Questions about a minibinder for a mite BTB protein

The target is a BTB domain-containing protein from Pyroglyphidae, the house dust mite family. Its sequence is: MQANNDQQQQQQLQKNRMMISNSNNNKRKKIDFCQMEIFKKFQNPYYCVISNDEYDFICHRIFIMAMSDYFRSLFDQTEDYYDYCRKKIPRIYLKQFDNHTLESFIKFAYTLRLEHDDDDSLETLEIMKKLLEFSNYINCVEMMEYLQMKMMNFHLKNEK

The starting design is a 63-residue minibinder that meets it with two helices: MSKEILSKFMQKLKDLVDKYLKAVAEVYEKGEATPEVLEELENELVDAIKKLIREFVEVALSQ

Structure prediction before any mutation:
């Protein structure tokens, strides 16, 4: 019964191997928009990854490029690549923006809808402010104007 | 912004992507799929989507 130290060592070694394996294979969580049921209909083979420190967002690059020339320029010049489906696809690192901001942007690029378009909550206003900052950073005039309209309407409703 | 207006824009987006995919398939079938031709087809699609996004936002702003 004195395999206790050996058993504890084996568990610690197993944990260390798992952490090393995770570091080698995938350091960040992954959201693959190209595999989502509602987006699978865009069977376009040209992909990209938008990342922050926590997530890699895999998406069809045509929608991202259409939103802003900022991304169009970066994809022409990128030296950062991601292995996806046995291809090397470009990755854009935007570590200053949180998960919800990046996810909301990508959903808007695909659907022309904000995640909370029909929701008047205070949480929705905070999300729109962060997304407006992002839109300004990437110089996406269309999304900036859309957000400013939605935020104005939110303000008018709450002034009564 | 009605569901009908949004659905119309989403259908137009799908139509643009389908047209692009058909054009890509045709250039491969003809043996004309050079990097330059494929890049031009992608740029044409991206430009068309940019115009569609602008149209949607202008409709939404006019509401």
């Amino acid at each position: 019964m004195q395999a206790n130290n050996d058993q504890q060592q084996q568990q610690q070694l197993q944990k260390n191997r798992m952490m090393i394996s995770n570091s080698n294979n995938n350091k960040r969580k992954k959201i693959d928009f190209c595999q989502m049921e509602i987006f699978k209909k865009f069977q376009n083979p040209y992909y990209c990854v938008i990342s922050n420190d926590e997530y890699d967002f895999i998406c069809h690059r045509i929608f991202i490029m259409a939103m802003s020339d900022y991304f169009r320029s970066l994809f022409d010049q990128t030296e950062d690549y991601y292995d996806y489906c046995r291809k090397k696809i470009p990755r854009i690192y935007l570590k200053q923006f949180d998960n919800h901001t990046l996810e909301s942007f990508i959903k808007f690029a695909y659907t022309l809808r904000l995640e909370h378009d029909d929701d008047d909550s205070l949480e929705t206003l905070e999300i729109m402010k962060k997304l407006l900052e992002f839109s300004n950073y990437i110089n996406c005039v269309e999304m900036m104007e859309y957000l400013q309209m939605k935020m104005m309407n939110f303000h008018l409703k709450n002034e009564k | 912004m009605s569901k009908e207006i949004l659905s119309k824009f989403m259908q137009k987006l799908k139509d643009l992507v389908d047209k692009y995919l058909k054009a890509v398939a045709e250039v491969y079938e003809k043996g004309e799929a050079t990097p330059e031709v494929l890049e031009e087809l992608e740029n044409e699609l991206v430009d068309a989507i940019k115009k569609l996004i602008r149209e949607f936002v202008e409709v939404a702003l006019s509401q």

The target's site has a hydrophobic patch formed by Phe42, Ile62, Phe63, Met65, Ala66, Phe108 and Leu112. Its charged residues include Arg61, Arg72 and Arg113, along with Asp69, Glu142 and Glu145. All structures and binding outcomes here are computed predictions, not laboratory measurements.

What does Leu21Phe + Ala60Ser do to the starting binder? Predicted binding is weaker. In helix 1, Phe21 leaves the target's Gln43 for Asn44 and Pro45. In helix 2, Ser60 gives up alanine's contact with the target's Tyr146 and only grazes Met149. Either change could be responsible, and the starting design stays.

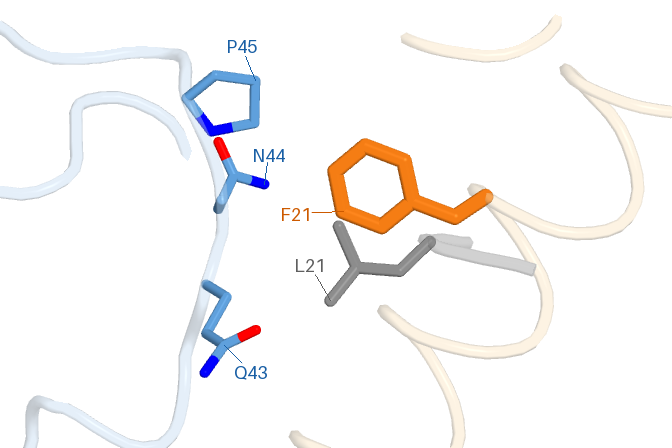
Leu21Phe is shown by target Gln43, Asn44 and Pro45, with the old side chain gray, the new one orange and the target's residues blue. Here and below, any dashes link polar atoms that lie close in one sampled model; the description keeps to bonds found in a majority of the models.

How does Lys3Glu + Ala25Glu fare? It is predicted to bind far more tightly and becomes the best design so far. Both mutations lie in helix 1. Lys3 has no lasting partner, whereas Glu3 forms a salt bridge with the target's Arg113; position 25 makes no stable contact either way. Matching the arginine's charge is a plausible explanation, though neither mutation is tested alone.

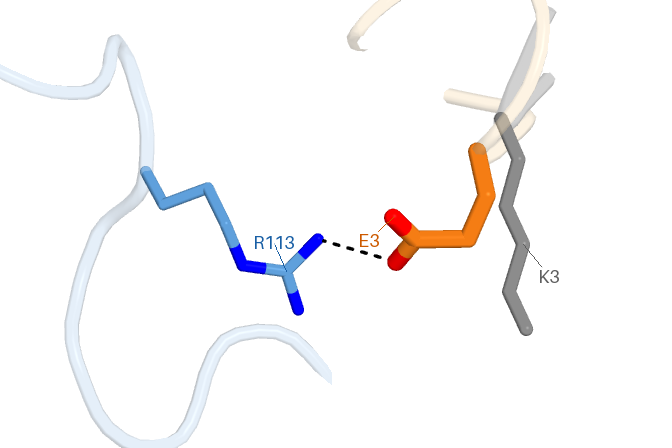
Lys3Glu is shown with target Arg113.

What happens with Lys14Arg + Arg54Trp + Ala60Lys? The mutant greatly underperforms in silico and is dropped. It cannot be placed reliably on the target, so its contacts are unknown. Tryptophan cannot reproduce Arg54's salt bridges to the target's Glu142 and Glu145, and Lys60 may crowd the target's Tyr146.

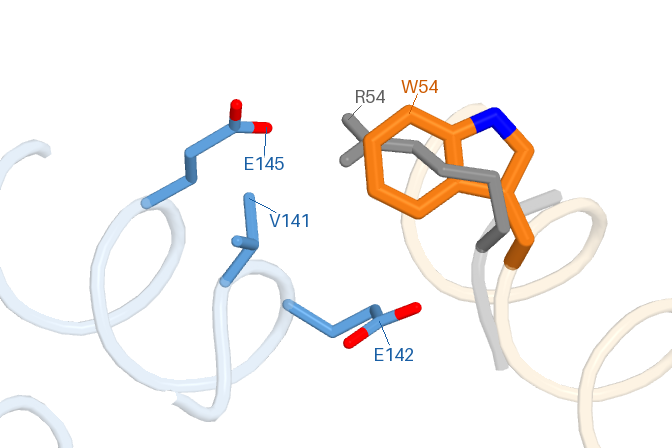
Arg54Trp is shown with target Val141, Glu142 and Glu145.

And Met10Gln + Lys50Arg + Phe56Met? Predicted binding is stronger, and all three mutations are carried forward. Gln10 hydrogen-bonds to the backbone of the target's Thr111, where methionine simply rests against that residue. Arg50 keeps lysine's salt bridge to the target's Asp69 and adds hydrogen bonds to the backbone of Met65 and Ala66. Met56 retains the target's Phe108 and Leu112 but loses Tyr146. The new backbone bonds may help anchor both helices.

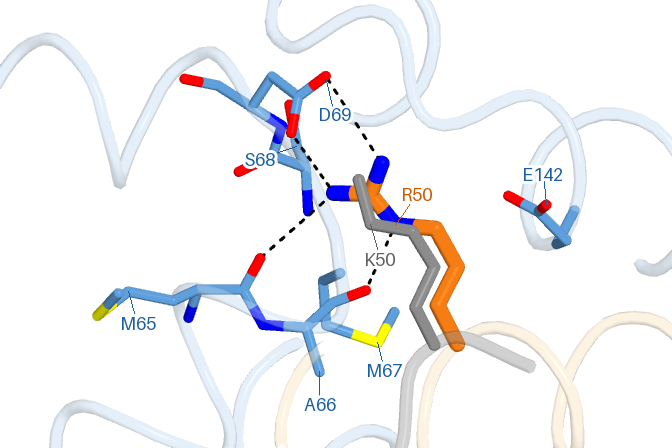
Lys50Arg is shown with the target's Met65 to Asp69 stretch and Glu142.

What is the effect of Tyr28Arg + Ile53Val? Predicted binding is about the same, so the pair is not kept. Neither side chain at position 28 engages the target steadily. The shorter Val53 loses the target's Leu112 but stays against Glu142, while the binder's Arg54 regains its bridge to target Glu145, perhaps in compensation.

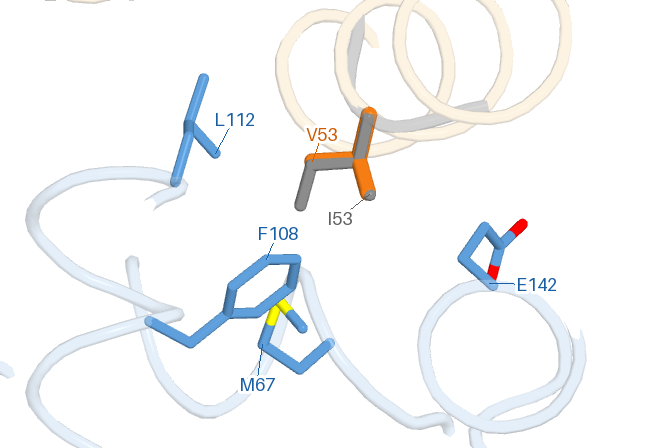
Ile53Val is shown with target Met67, Phe108, Leu112 and Glu142.

How does Leu38Val + Leu45Val + Val57Gln compare? It roughly ties in silico, and the best design so far stands. Val38 sits against the target's Tyr46, which leucine only brushes, and Val45 still meets the target's Ile62. Gln57 preserves contact with the target's Glu142 and Tyr146 and adds a hydrogen bond to the Glu142 backbone. That gain may be offset by losses elsewhere, including Arg50's bond to target Ala66.

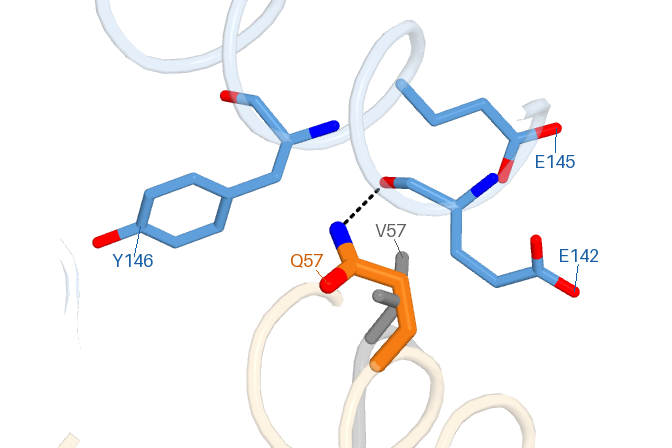
Val57Gln is shown with target Glu142, Glu145 and Tyr146.

What comes of Glu3Lys + Gln10Pro? It is predicted to bind far more weakly and is set aside. Lys3 loses the salt bridge to the target's Arg113. Pro10 touches that arginine but cannot donate glutamine's hydrogen bond to the target's Thr111, and proline may also distort helix 1.

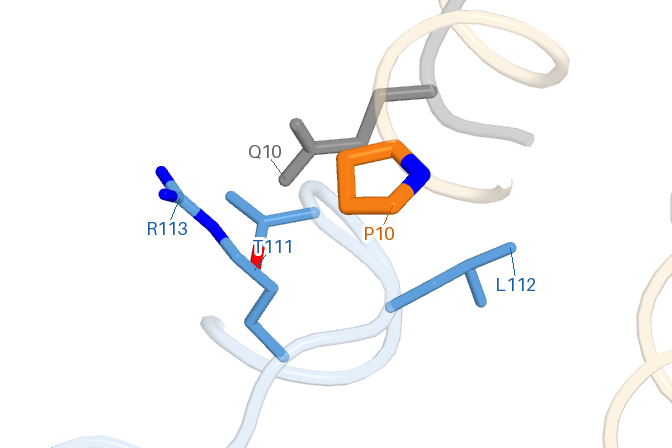
Gln10Pro is shown with target Thr111, Leu112 and Arg113.

What about Leu21Phe + Glu42Lys + Asn43Arg? This mutant underperforms in silico and is not kept. Lys42 forfeits the salt bridge to the target's Arg61, and Arg43 replaces a hydrogen bond to the target's Arg72 with a close approach of like charges. Phe21 adds the target's Lys41 to its Phe42 contact. Positive side chains probably suit this arginine-bearing surface poorly.

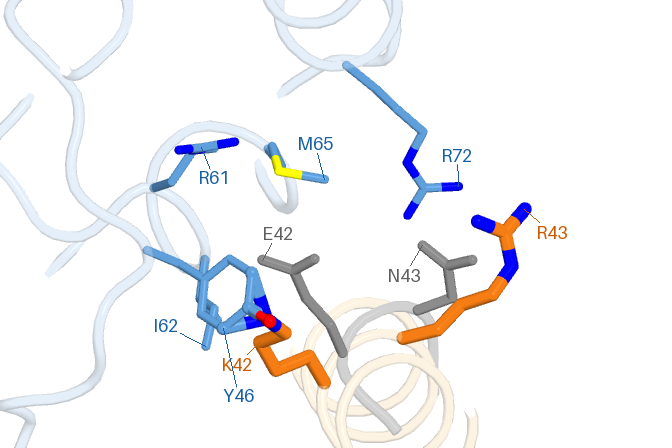
Glu42Lys + Asn43Arg is shown with target Tyr46, Arg61, Ile62, Met65 and Arg72.

Where does Asp18Gln + Leu21Tyr + Leu38Phe + Met56Ile lead? Predicted binding is weaker, so none is retained. Neutral Gln18 loses a salt bridge to the target's Lys41, and branched Ile56 keeps the target's Leu112 but not Phe108. Tyr21 additionally reaches the target's Asn44, while Phe38, like leucine, hardly meets the target's Tyr46. The larger rings apparently do not repay the losses.

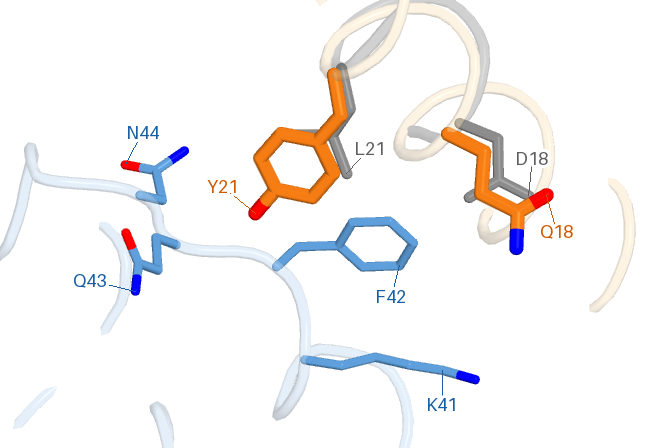
Asp18Gln + Leu21Tyr is shown with target Lys41, Phe42, Gln43 and Asn44.

How does Phe9Met + Arg54Tyr perform? It is predicted to bind more weakly and is discarded. Position 9 only skims the target's Leu112 before and after. Tyr54 still lies against the target's Glu142 but forms no salt bridge, and the binder's Glu58 now sits close to target Glu145. Removing a positive charge among these acids is the likely cost.

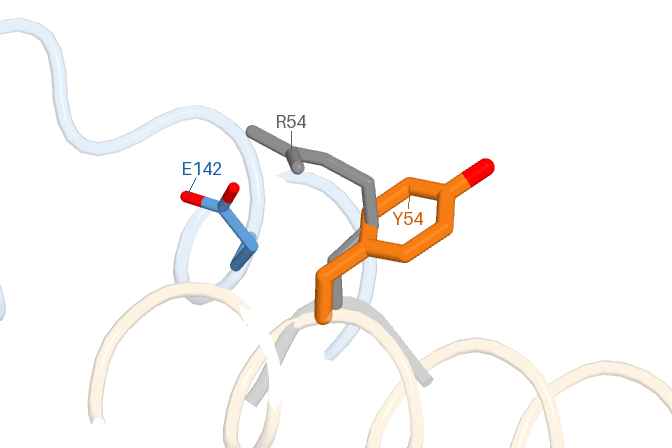
Arg54Tyr is shown with target Glu142.

What follows from Tyr20Phe + Val59Ala? Predicted binding hardly changes, and the pair is not adopted. Phe20 loses the hydrogen bond to the target's Asn44 but keeps its ring against Phe42 and Ile62, suggesting that the ring matters more than the hydroxyl. Position 59 has no lasting target contact in either form.

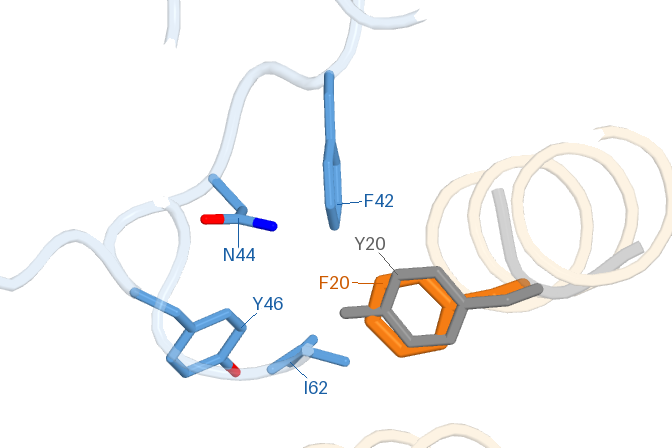
Tyr20Phe is shown with target Phe42, Asn44, Tyr46 and Ile62.

And Phe9Lys + Gln10Trp + Leu38Phe + Arg50Thr? Predicted binding is much weaker, and the mutant is dropped. Trp10 gains contact with the target's Phe39 and Phe42 but loses the Thr111 backbone bond. Short, neutral Thr50 still bonds to the target's Ala66 but gives up Met65, Ser68 and the Asp69 bridge. Positions 9 and 38 have little or no contact throughout, so the lost polar anchors seem the likelier cause.

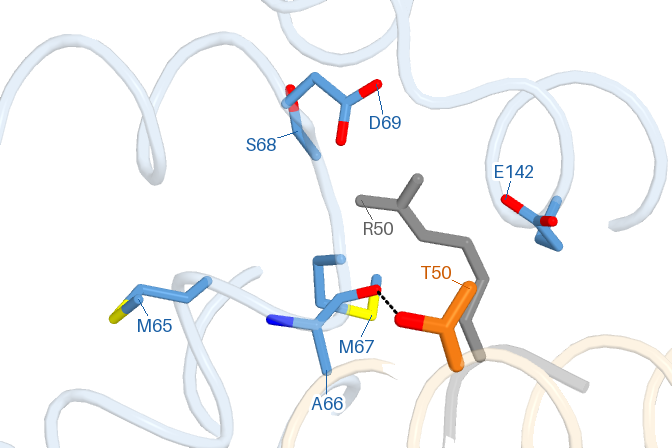
Arg50Thr is shown with the target's Met65 to Asp69 stretch and Glu142.

What does Gln10Asn + Leu21Met + Arg50Leu + Met56Phe do? It underperforms by a wide margin in silico and is not kept. The shorter Asn10 bonds to the target's Lys41 instead of Thr111, and Leu50 can make none of arginine's polar contacts. Met21 shifts from the target's Phe42 to Gln43, Asn44 and Pro45, while Phe56 misses the target's Phe108. The cost may be spread over both helices.

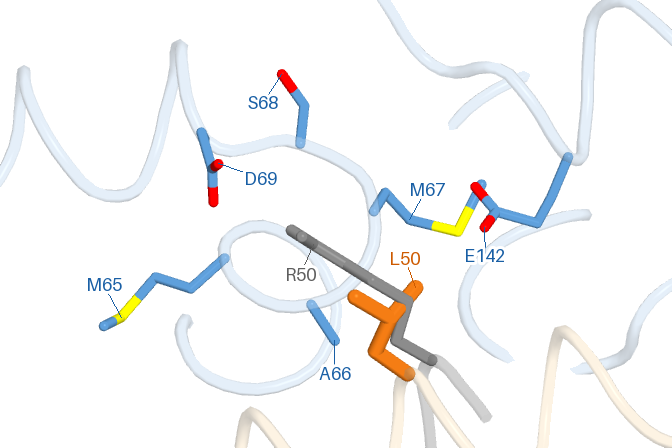
Arg50Leu is shown with the target's Met65 to Asp69 stretch and Glu142.

How does Phe9Tyr + Val46Ala + Ala60Val turn out? It is about level in silico, leaving the best design so far in place. Ala46 loses the target's Ile62 but still covers Met65 and Ala66, so a smaller nonpolar group appears tolerable here. Tyr9 remains marginal at the target's Leu112, and Val60 meets the target's Tyr146 as alanine does.

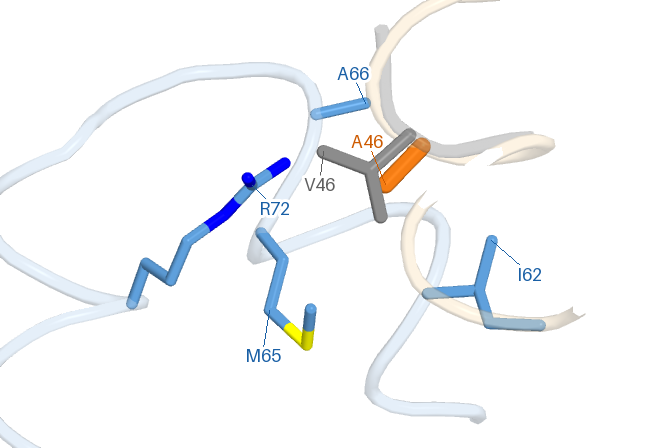
Val46Ala is shown with target Ile62, Met65, Ala66 and Arg72.

What happens with Glu3Gln + Glu42Trp + Val46Gln + Arg54Asn? It is predicted to bind much more weakly and is discarded. No dependable bound arrangement emerges, so only the old contacts offer clues. The mutations remove the charges that pair with the target's Arg113, Arg61 and Glu142, and put polar Gln46 where valine faces the hydrophobic patch.

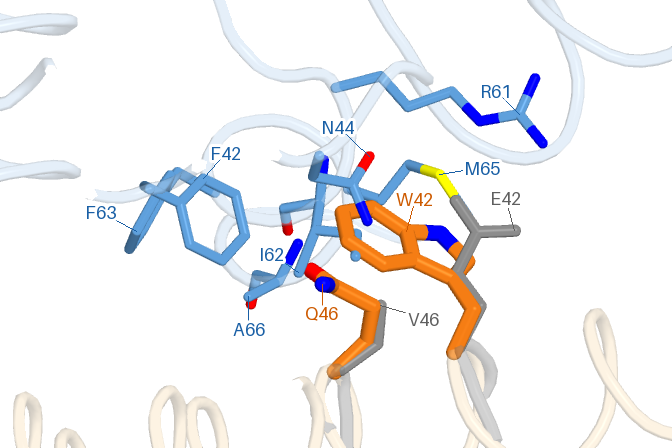
Glu42Trp + Val46Gln, laid onto the earlier design's pose, is shown with target residues including Arg61, Ile62, Met65 and Ala66.

What is the result of Leu21Ala + Val57Pro? Predicted binding is far weaker, and neither is retained. Ala21 scarcely reaches the target's Phe42, which leucine rests against. Pro57 loses valine's contacts with the target's Glu142 and Tyr146 and may bend helix 2. The distant bridge from binder Glu3 to target Arg113 also disappears, hinting at a wider shift.

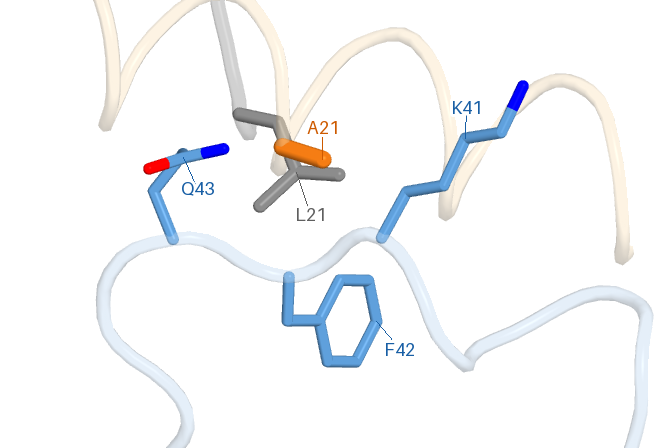
Leu21Ala is shown with target Lys41, Phe42 and Gln43.

How does Leu21Val + Leu45Val + Ile53Val + Leu61Ile fare? It outperforms the best design so far in silico and replaces it. Val21 keeps the target's Phe42 and Val45 its Ile62, while Val53 retains the target's Glu142 but loses Leu112. Ile61 adds the target's Glu145 to its Met149 contact. Binder Val17 and Glu42 also pick up target Phe39 and Met65, respectively. The helices may settle more snugly, but the contacts single out no cause.

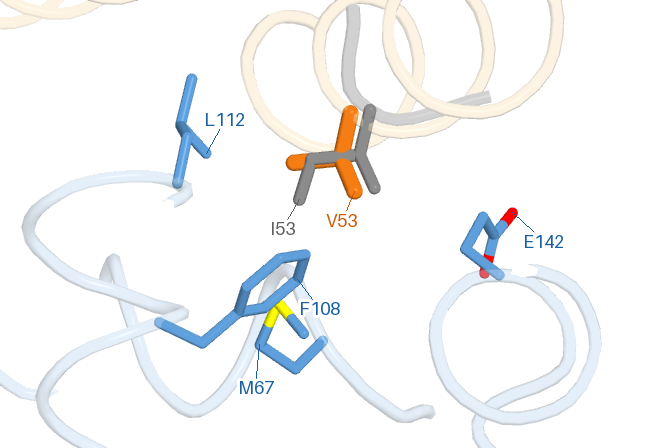
Ile53Val is shown with target Met67, Phe108, Leu112 and Glu142.

Which design is best overall? It carries Lys3Glu + Met10Gln + Leu21Val + Ala25Glu + Leu45Val + Lys50Arg + Ile53Val + Phe56Met + Leu61Ile. Its interface is modelled with confidence, and it is predicted to bind far more tightly than the start. Its sequence is: MSEEILSKFQQKLKDLVDKYVKAVEEVYEKGEATPEVLEELENEVVDAIRKLVREMVEVAISQ

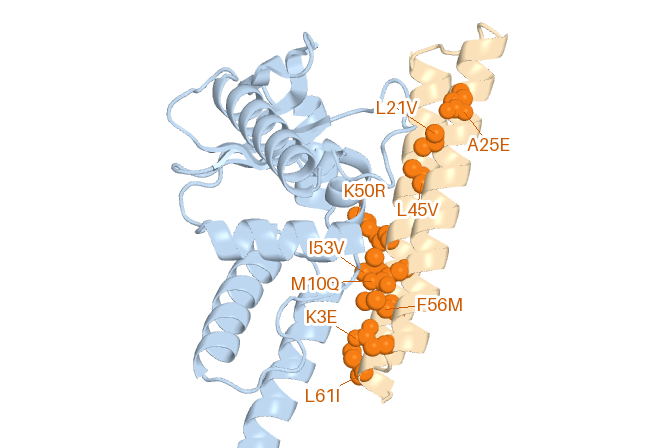
The whole final complex is shown with the target pale blue, the binder pale orange and the side chains that differ from the start as orange spheres.

What, then, does this target want from a binder? The predictions favor a nonpolar face, with binder Leu13, Val17, a ring at 20, Val45, Val46, Ile49 and Met56 covering the hydrophobic patch. Moderate aliphatic side chains suit binder positions 21, 53 and 61. Around that face they favor matched charges: binder Glu3 for target Arg113, Glu42 for Arg61, Arg50 for Asp69 and Arg54 for Glu142. The binder's Gln10 and Arg50 also supply long hydrogen-bond donors that reach the target's backbone.

The predictions disfavor proline within either helix, positive charges facing the target's arginines, neutral replacements for the binder's Arg50 or Arg54, and aromatic rings at binder position 21. Because every mutant combines several mutations, these preferences remain inferences from the overall pattern.